# Fitting a nanobody to a fungal NADP-binding domain

An exposed strand edge flanked by hydrophobic side chains poses a double chemical problem: a binder has to satisfy polar backbone groups while covering the nonpolar surface beside them. The site studied here belonged to a 6-phosphogluconate dehydrogenase NADP-binding domain-containing protein from Sclerotiniaceae, and the sequence may represent a single domain. All structures and outcomes described are computed predictions, not measurements.

Target sequence: MSPLATVGIISIGEMGMGVAKLLIAHNYRVVTNIEGRSQDTHDRAQKSKIEPLPTDASLISQSDYILSIVPPRDALSLATRITTAFNSLSPPKSSPLYYLDLNAIAPATARSVASHISTTSPSIKFIDGGIIGGAPKLKNDTTTPNTTASIDPDL

Starting nanobody: QVQLQESGGGLVQAGGSLRLSCTASGRNASRYNMGWFRQAPGKDREFVAAILPSGETLDNAGSVKGRFTISRDNAKNTVYLQMNSLKPEDTAVYYCAAFRLHLGPFIMVNPYWGQGTQVTVSS

In silico complex, binder last:
Amino acid sequence: MSPLATVGIISIGEMGMGVAKLLIAHNYRVVTNIEGRSQDTHDRAQKSKIEPLPTDASLISQSDYILSIVPPRDALSLATRITTAFNSLSPPKSSPLYYLDLNAIAPATARSVASHISTTSPSIKFIDGGIIGGAPKLKNDTTTPNTTASIDPDL
Amino acid sequence: QVQLQESGGGLVQAGGSLRLSCTASGRNASRYNMGWFRQAPGKDREFVAAILPSGETLDNAGSVKGRFTISRDNAKNTVYLQMNSLKPEDTAVYYCAAFRLHLGPFIMVNPYWGQGTQVTVSS
Repeated sequence: MSPLATVGIISIGEMGMGVAKLLIAHNYRVVTNIEGRSQDTHDRAQKSKIEPLPTDASLISQSDYILSIVPPRDALSLATRITTAFNSLSPPKSSPLYYLDLNAIAPATARSVASHISTTSPSIKFIDGGIIGGAPKLKNDTTTPNTTASIDPDL
Repeated sequence: QVQLQESGGGLVQAGGSLRLSCTASGRNASRYNMGWFRQAPGKDREFVAAILPSGETLDNAGSVKGRFTISRDNAKNTVYLQMNSLKPEDTAVYYCAAFRLHLGPFIMVNPYWGQGTQVTVSS
């Protein structure tokens, strides 16, 4: 069956890996850009069925969602990286892109990220968010509590 | 729009207990997942516990396991965090949040936040 959507994740450290595994288990395609990263990083992606893509442009063009999962101090720089690549697409992206900041950032920082996106790449849909719990684990995929409370398709 | 008002913070001795409250107002406030996060000085905000409109709970299994209990009074649009066996490391500003989930039960989106209430646990 085809995936529900394609989700790009930057980065795939411990938290990003956990989120990726849970998304894949819930029938999402997960992509990332790890070009130039360590062999350990490539090995983690392969084991987890995360698809590496060669550039930010390819990541963005194929994704419905970009999840920002980085140290809070890097939240704005990642947004800048993504808006730069988004604006470089030729032809421009024809489908909506949602950008979810899932970092534990202060409200002022979240407003700065939102403002940067709205001024630089206004067609990107910014969503402030977060991750419930610690790094998700796949050992018992059912430890995520309850799926009936969770999914609101209206964004 | 959802507005959140926290109360119940304060100074407490280690081993003691404290009950935090958060009352939500606004259109459809009773339909939101509600929960508590905390932030100690110099640390990132940390998820503590959440409760769904159904009454089902999500909680942090780690540092608060077995000590904190979240509950909800839907008639009053109020959630409570009962904190027992408090430790100095529980010292933080505690924030109430009302939020939805998307892409799975572990991704919070579009949260409304309270102003926070200080909890200080002395040794």

Numbering is sequential along each chain and follows no antibody scheme. In the starting model, the binder's CDR3 residues F106, M108 and N110 formed backbone hydrogen bonds with target I132, G130 and D128, respectively. Each trial made replacements in the incumbent, the best binder so far, and was compared with it.

## CDR3 along the target strand and helix

Trial 1, F99Y+F106N, produced a large predicted loss. Binder F99 had rested against target I132, and F106 against the target's helical V19, L22 and L23. The variant could not be placed reliably, so its contacts were unknown. A small polar asparagine would plausibly cover that helix poorly, but its effect was not separated from that of F99Y.

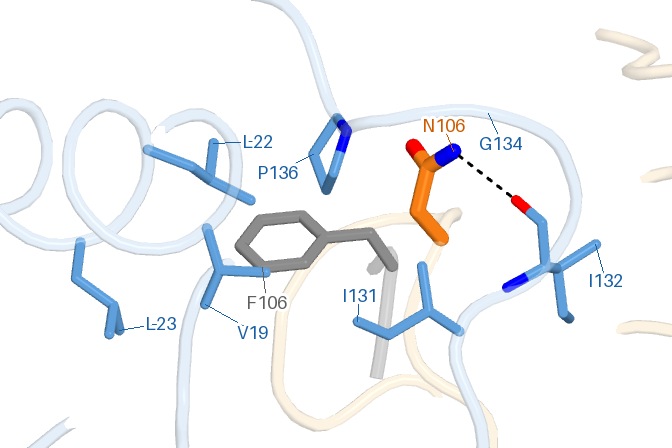
F106N near target V19, L22, L23 and I132, with the old side chain in gray, the new one in orange and target residues in blue. Dashes in these pictures mark polar contacts in a single prediction; the description keeps to bonds found in a majority of the models.

Trial 2, F106Y+V109I, was predicted to bind more tightly and became the incumbent. Y106 kept the backbone bond to target I132 and contact with L22, exchanged V19 and L23 for P136, and hydrogen-bonded to the K137 backbone. The larger I109 retained target I127 and also reached P153. The pose shifted, bringing binder R31, R100 and L101 into contact with the target's C-terminal loop. Either replacement could have contributed.

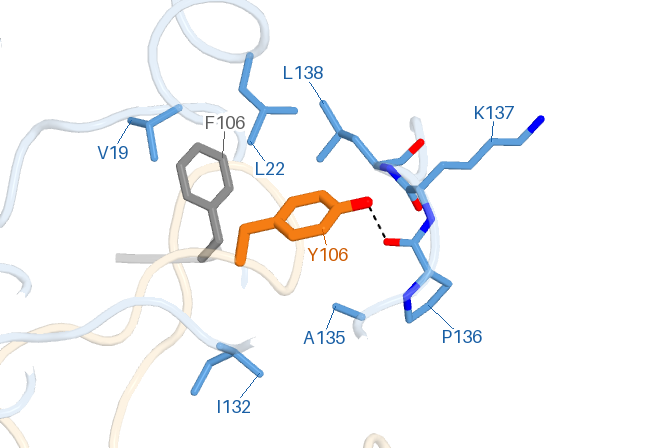
F106Y with target L22, I132, P136 and K137.

In trial 3, N110S+P111V, predicted affinity was much lower. S110 preserved the backbone bond to target D128. Whereas P111 had leaned against that aspartate, V111 bonded to its backbone and touched target G129. These local contacts did not explain the loss, which may have reflected a shifted pose that broke links to target N146, T147 and L155.

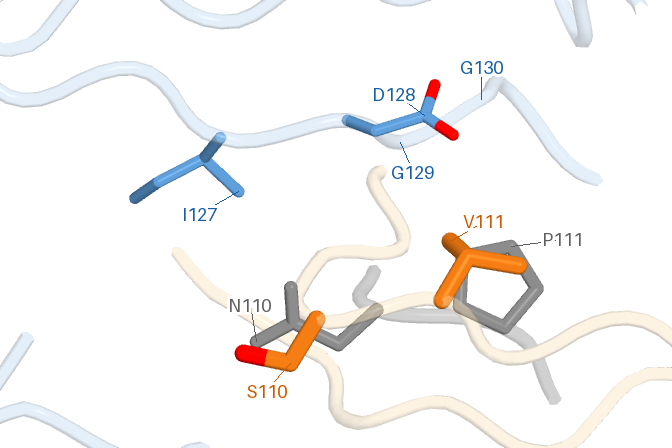
N110S+P111V beside target I127, D128, G129 and G130.

Trial 4 introduced R100F+G104M and gave a predicted loss. Binder R100 had hydrogen-bonded to the backbone of target L155, and G104 to that of T148. In the altered pose, F100 met target A149, while M104 lay against target L22, L23 and H26. The added hydrophobic contact apparently did not compensate for the hydrogen bonds lost along the loop.

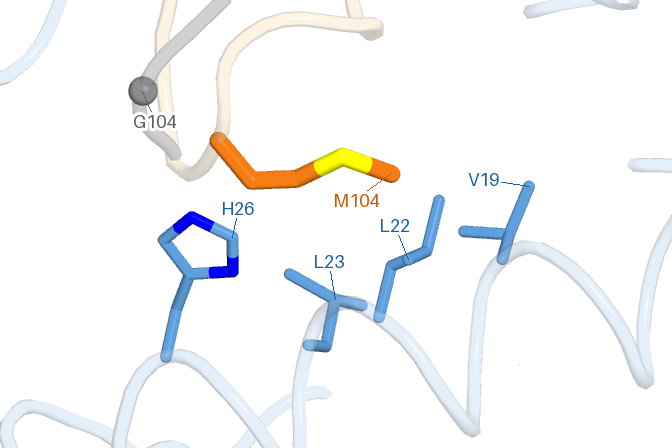
G104M near target V19, L22, L23 and H26, with the old binder laid onto the new pose.

With G104N+M108Y, trial 5 was predicted to bind much more weakly. N104 only grazed target T148, to which glycine had made a backbone bond. Y108 preserved methionine's contacts with target G130 and I132 and added G129, but the pose moved. Glycine may have permitted a close approach that asparagine hindered, although the bulkier tyrosine could also have been responsible.

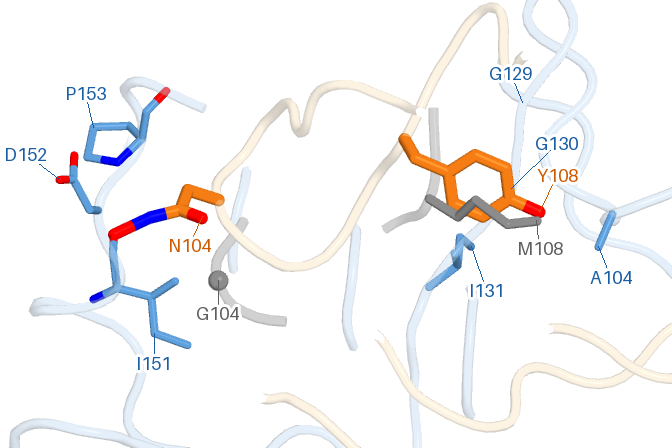
G104N+M108Y with target A104, G129, G130 and I151 to P153.

Trial 6, Y106F+P111W, brought a large predicted loss. Lacking the hydroxyl, F106 still touched target L22 and P136 and added L23, but made no bond to K137. W111 lay over target G129 and G130 in place of proline's contact with D128. The binder shifted, and its framework lost contact with target P72 and G133, perhaps to accommodate the indole.

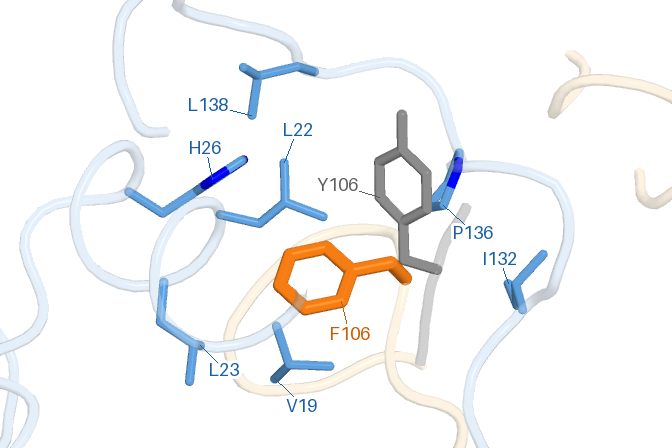
Y106F among target L22, L23, I132 and P136.

Trial 7 tested P111V alone, and predicted affinity was much lower. Valine touched target G129 instead of D128 and formed no backbone bond there. As the pose changed, binder R31 and R100 lost their hydrogen bonds to target N146 and L155. In this incumbent, proline's rigidity may have helped hold CDR3 in position.

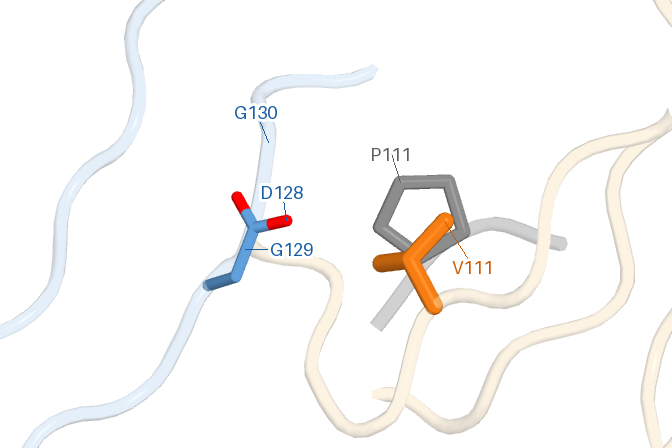
P111V beside target D128, G129 and G130.

## CDR2 and the first half of CDR3

Trial 8, S54N, left predicted affinity essentially unchanged, and the incumbent was retained. Neither serine nor asparagine at this CDR2 position made a persistent contact with the target, consistent with a neutral exchange of small polar residues at the edge of the interface.

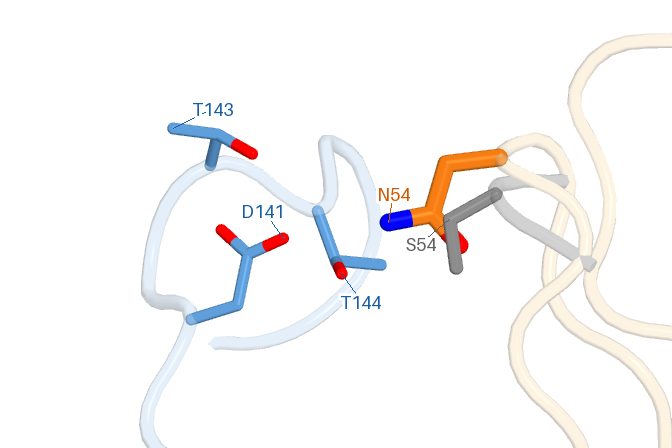
S54N with target D141, T143 and T144.

The F99H variant of trial 9 was predicted to bind more weakly. Both rings contacted target I132, and the variant even added contacts through binder F37 and P105, so the contact pattern alone did not explain the result. The more polar imidazole was probably a poorer partner for isoleucine than a phenyl ring.

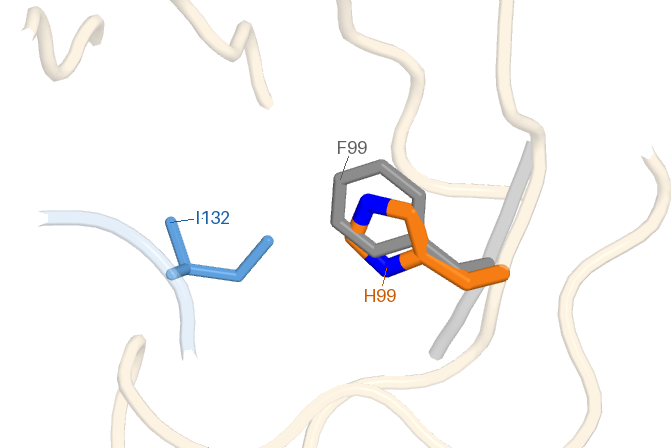
F99H beside target I132.

Trial 10, L101K, resulted in a large predicted loss. Leucine had lain against target T147 and paired its backbone with T148. Lysine instead bonded to the backbones of target P153 and L155, while binder R100 lost its bond to L155 and binder L103 its bond to T148. The new amine may have competed with the neighboring arginine and disturbed the pairing between the loops.

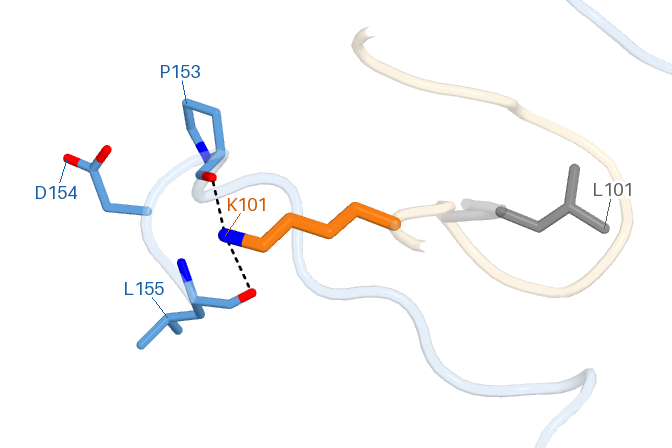
L101K near target P153, D154 and L155, with the old binder laid onto the new pose.

Trial 11 combined S54N+H102I for a predicted gain, and both replacements were carried forward. H102 had contacted target T148 and P153 and bonded to the S150 backbone, whereas I102 settled against target I151, a like-for-like aliphatic pairing. N54 merely brushed target P145. Framework contacts formed with target A104, A106 and I132, although the one with G133 was lost. Because S54N alone had been neutral, H102I was the likelier source of the gain.

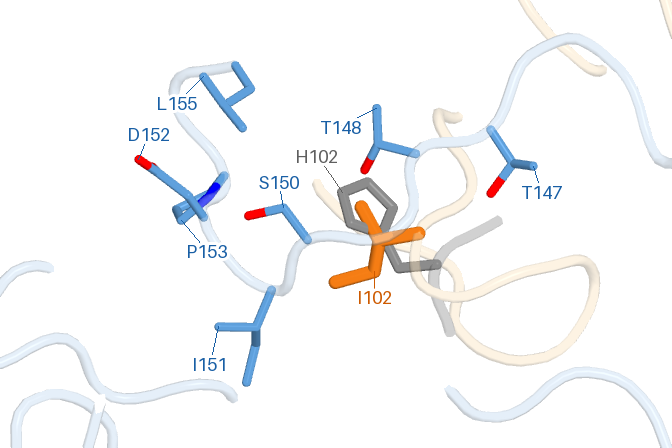
H102I with target T148, S150, I151 and P153.

## The strand-facing segment and neighboring loops

In trial 12, Y106F+M108R was predicted to bind much more weakly than the new incumbent. The pose shifted and neither position kept a stable contact, removing the backbone bonds to target G130 and I132. Phenylalanine at 106 had stayed engaged in earlier designs, so suspicion fell on arginine, which put a charge where methionine had covered nonpolar surface. That replacement was not tested alone.

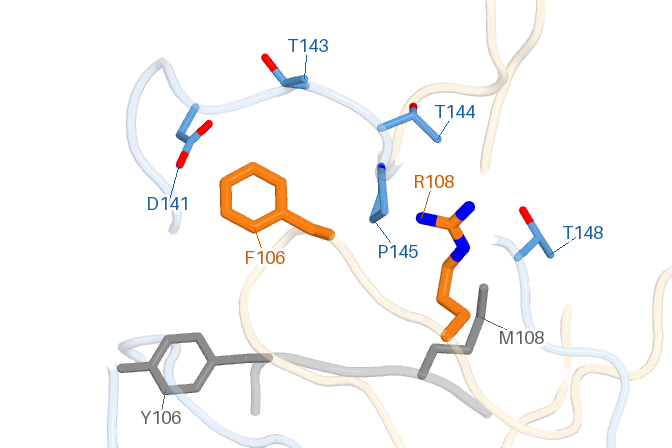
Y106F+M108R with target D141, T144, P145 and T148, with the old binder laid onto the new pose.

Trial 13, L58S+I109Y, gave much lower predicted affinity. In CDR2, serine lost leucine's marginal contact with target I132. Y109 kept target I127 and P153 and added a hydrogen bond to the P153 backbone, but binder R100 lost its own bond to that residue. Tyrosine may have displaced an existing partner, though a cost from L58S could not be excluded.

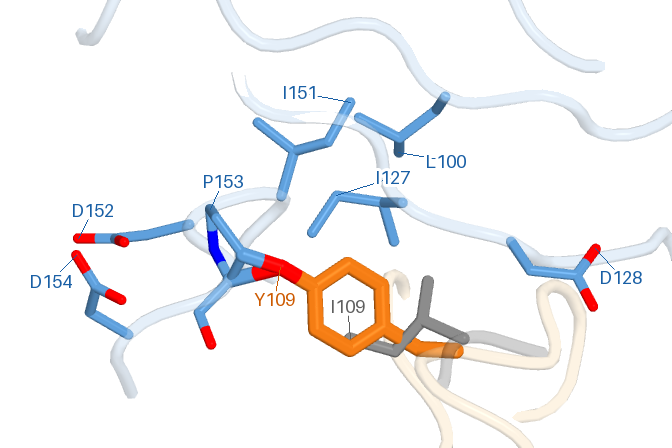
I109Y among target L100, I127, I151 and P153.

For I102G, in trial 14, the predicted loss was large. Removing the side chain abolished the contact with target I151, and the binder moved, giving up framework interactions with target N103, A106 and I132. This supported a role for isoleucine as a hydrophobic anchor, although glycine's flexibility may also have loosened CDR3.

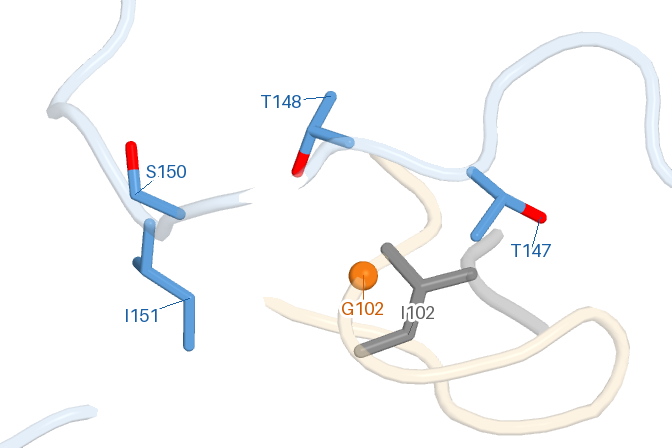
I102G near target T147, T148, S150 and I151.

Trial 15 applied P111V to the current incumbent; predicted affinity was higher, and the replacement was kept. Valine preserved contact with target D128, reached G129 and formed a backbone bond to D128, plausibly through the amide hydrogen that proline lacks. Binder R100, L101 and L103 also gained hydrogen bonds to target T147 or T148.

The same replacement had caused a large predicted loss in trial 7, and the backgrounds differed only by S54N+H102I. The D128 bond was not enough by itself, since it had also appeared in trial 3. One interpretation is that I102 steadied CDR3 enough to make proline's rigidity dispensable.

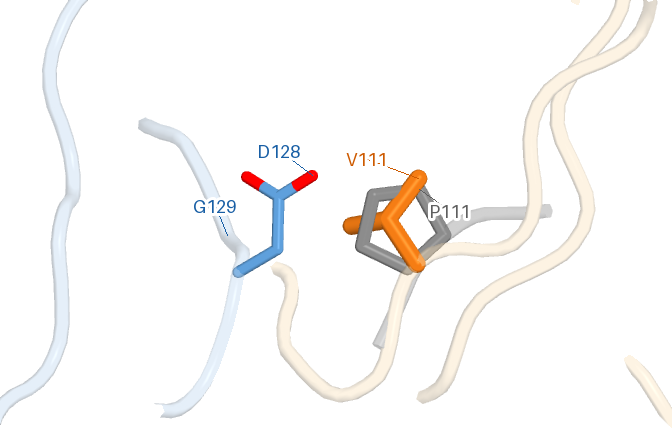
P111V with target D128 and G129.

Trial 16, R31P+P105L, was predicted to bind more weakly. In CDR1, R31 had bonded through its backbone to target N146, while proline made no lasting contact. L105 exchanged proline's contact with target T144 for a glancing one with I132. Binder N33, L52 and E56 also lost their hold on target P145 or N146, suggesting that adding one proline, removing the other, or both had spoiled the fit to this loop.

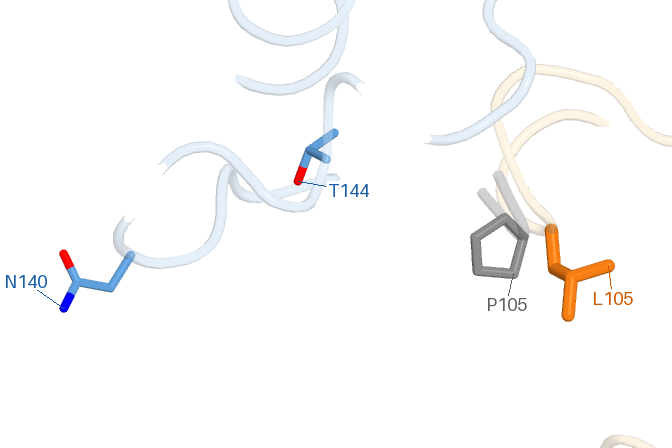
P105L near target N140 and T144.

## The whole interface

The best design came from trial 15. It carried S54N+H102I+F106Y+V109I+P111V and was predicted to bind much more tightly than the starting nanobody.

Final sequence: QVQLQESGGGLVQAGGSLRLSCTASGRNASRYNMGWFRQAPGKDREFVAAILPNGETLDNAGSVKGRFTISRDNAKNTVYLQMNSLKPEDTAVYYCAAFRLILGPYIMINVYWGQGTQVTVSS

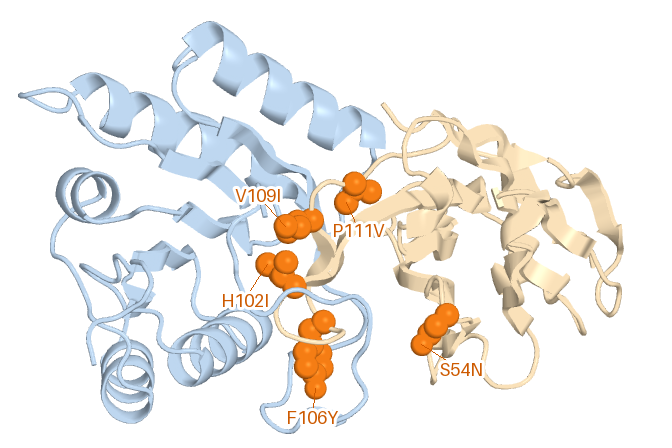
The whole final complex, with the target in pale blue, the binder in pale orange and side chains that differ from the start as orange spheres.

The predictions favored a CDR3 that paired its backbone with two stretches of the target: binder positions 106, 108, 110 and 111 along D128 to I132, and binder positions 101 and 103 at T148. Framework R45 added bonds around target N103 to I105, while CDR1 and CDR2 held target P145 and N146.

The favored side chains were mostly hydrophobic: phenylalanine at 99 against target I132, leucine at 101 against target T147, and isoleucine at 102 against target I151. Tyrosine at 106, offering both a ring and a hydroxyl, was favored jointly with isoleucine at 109. Valine at 111 helped only once S54N+H102I was present. Support for keeping binder R100, G104 and M108 was less direct, as it came from paired replacements.

The predictions disfavored a more polar ring at 99, a positive charge at 101 and removal of the side chain at 102. They also tended to penalize variants that gained a local contact while giving up hydrogen bonds to the target's C-terminal loop.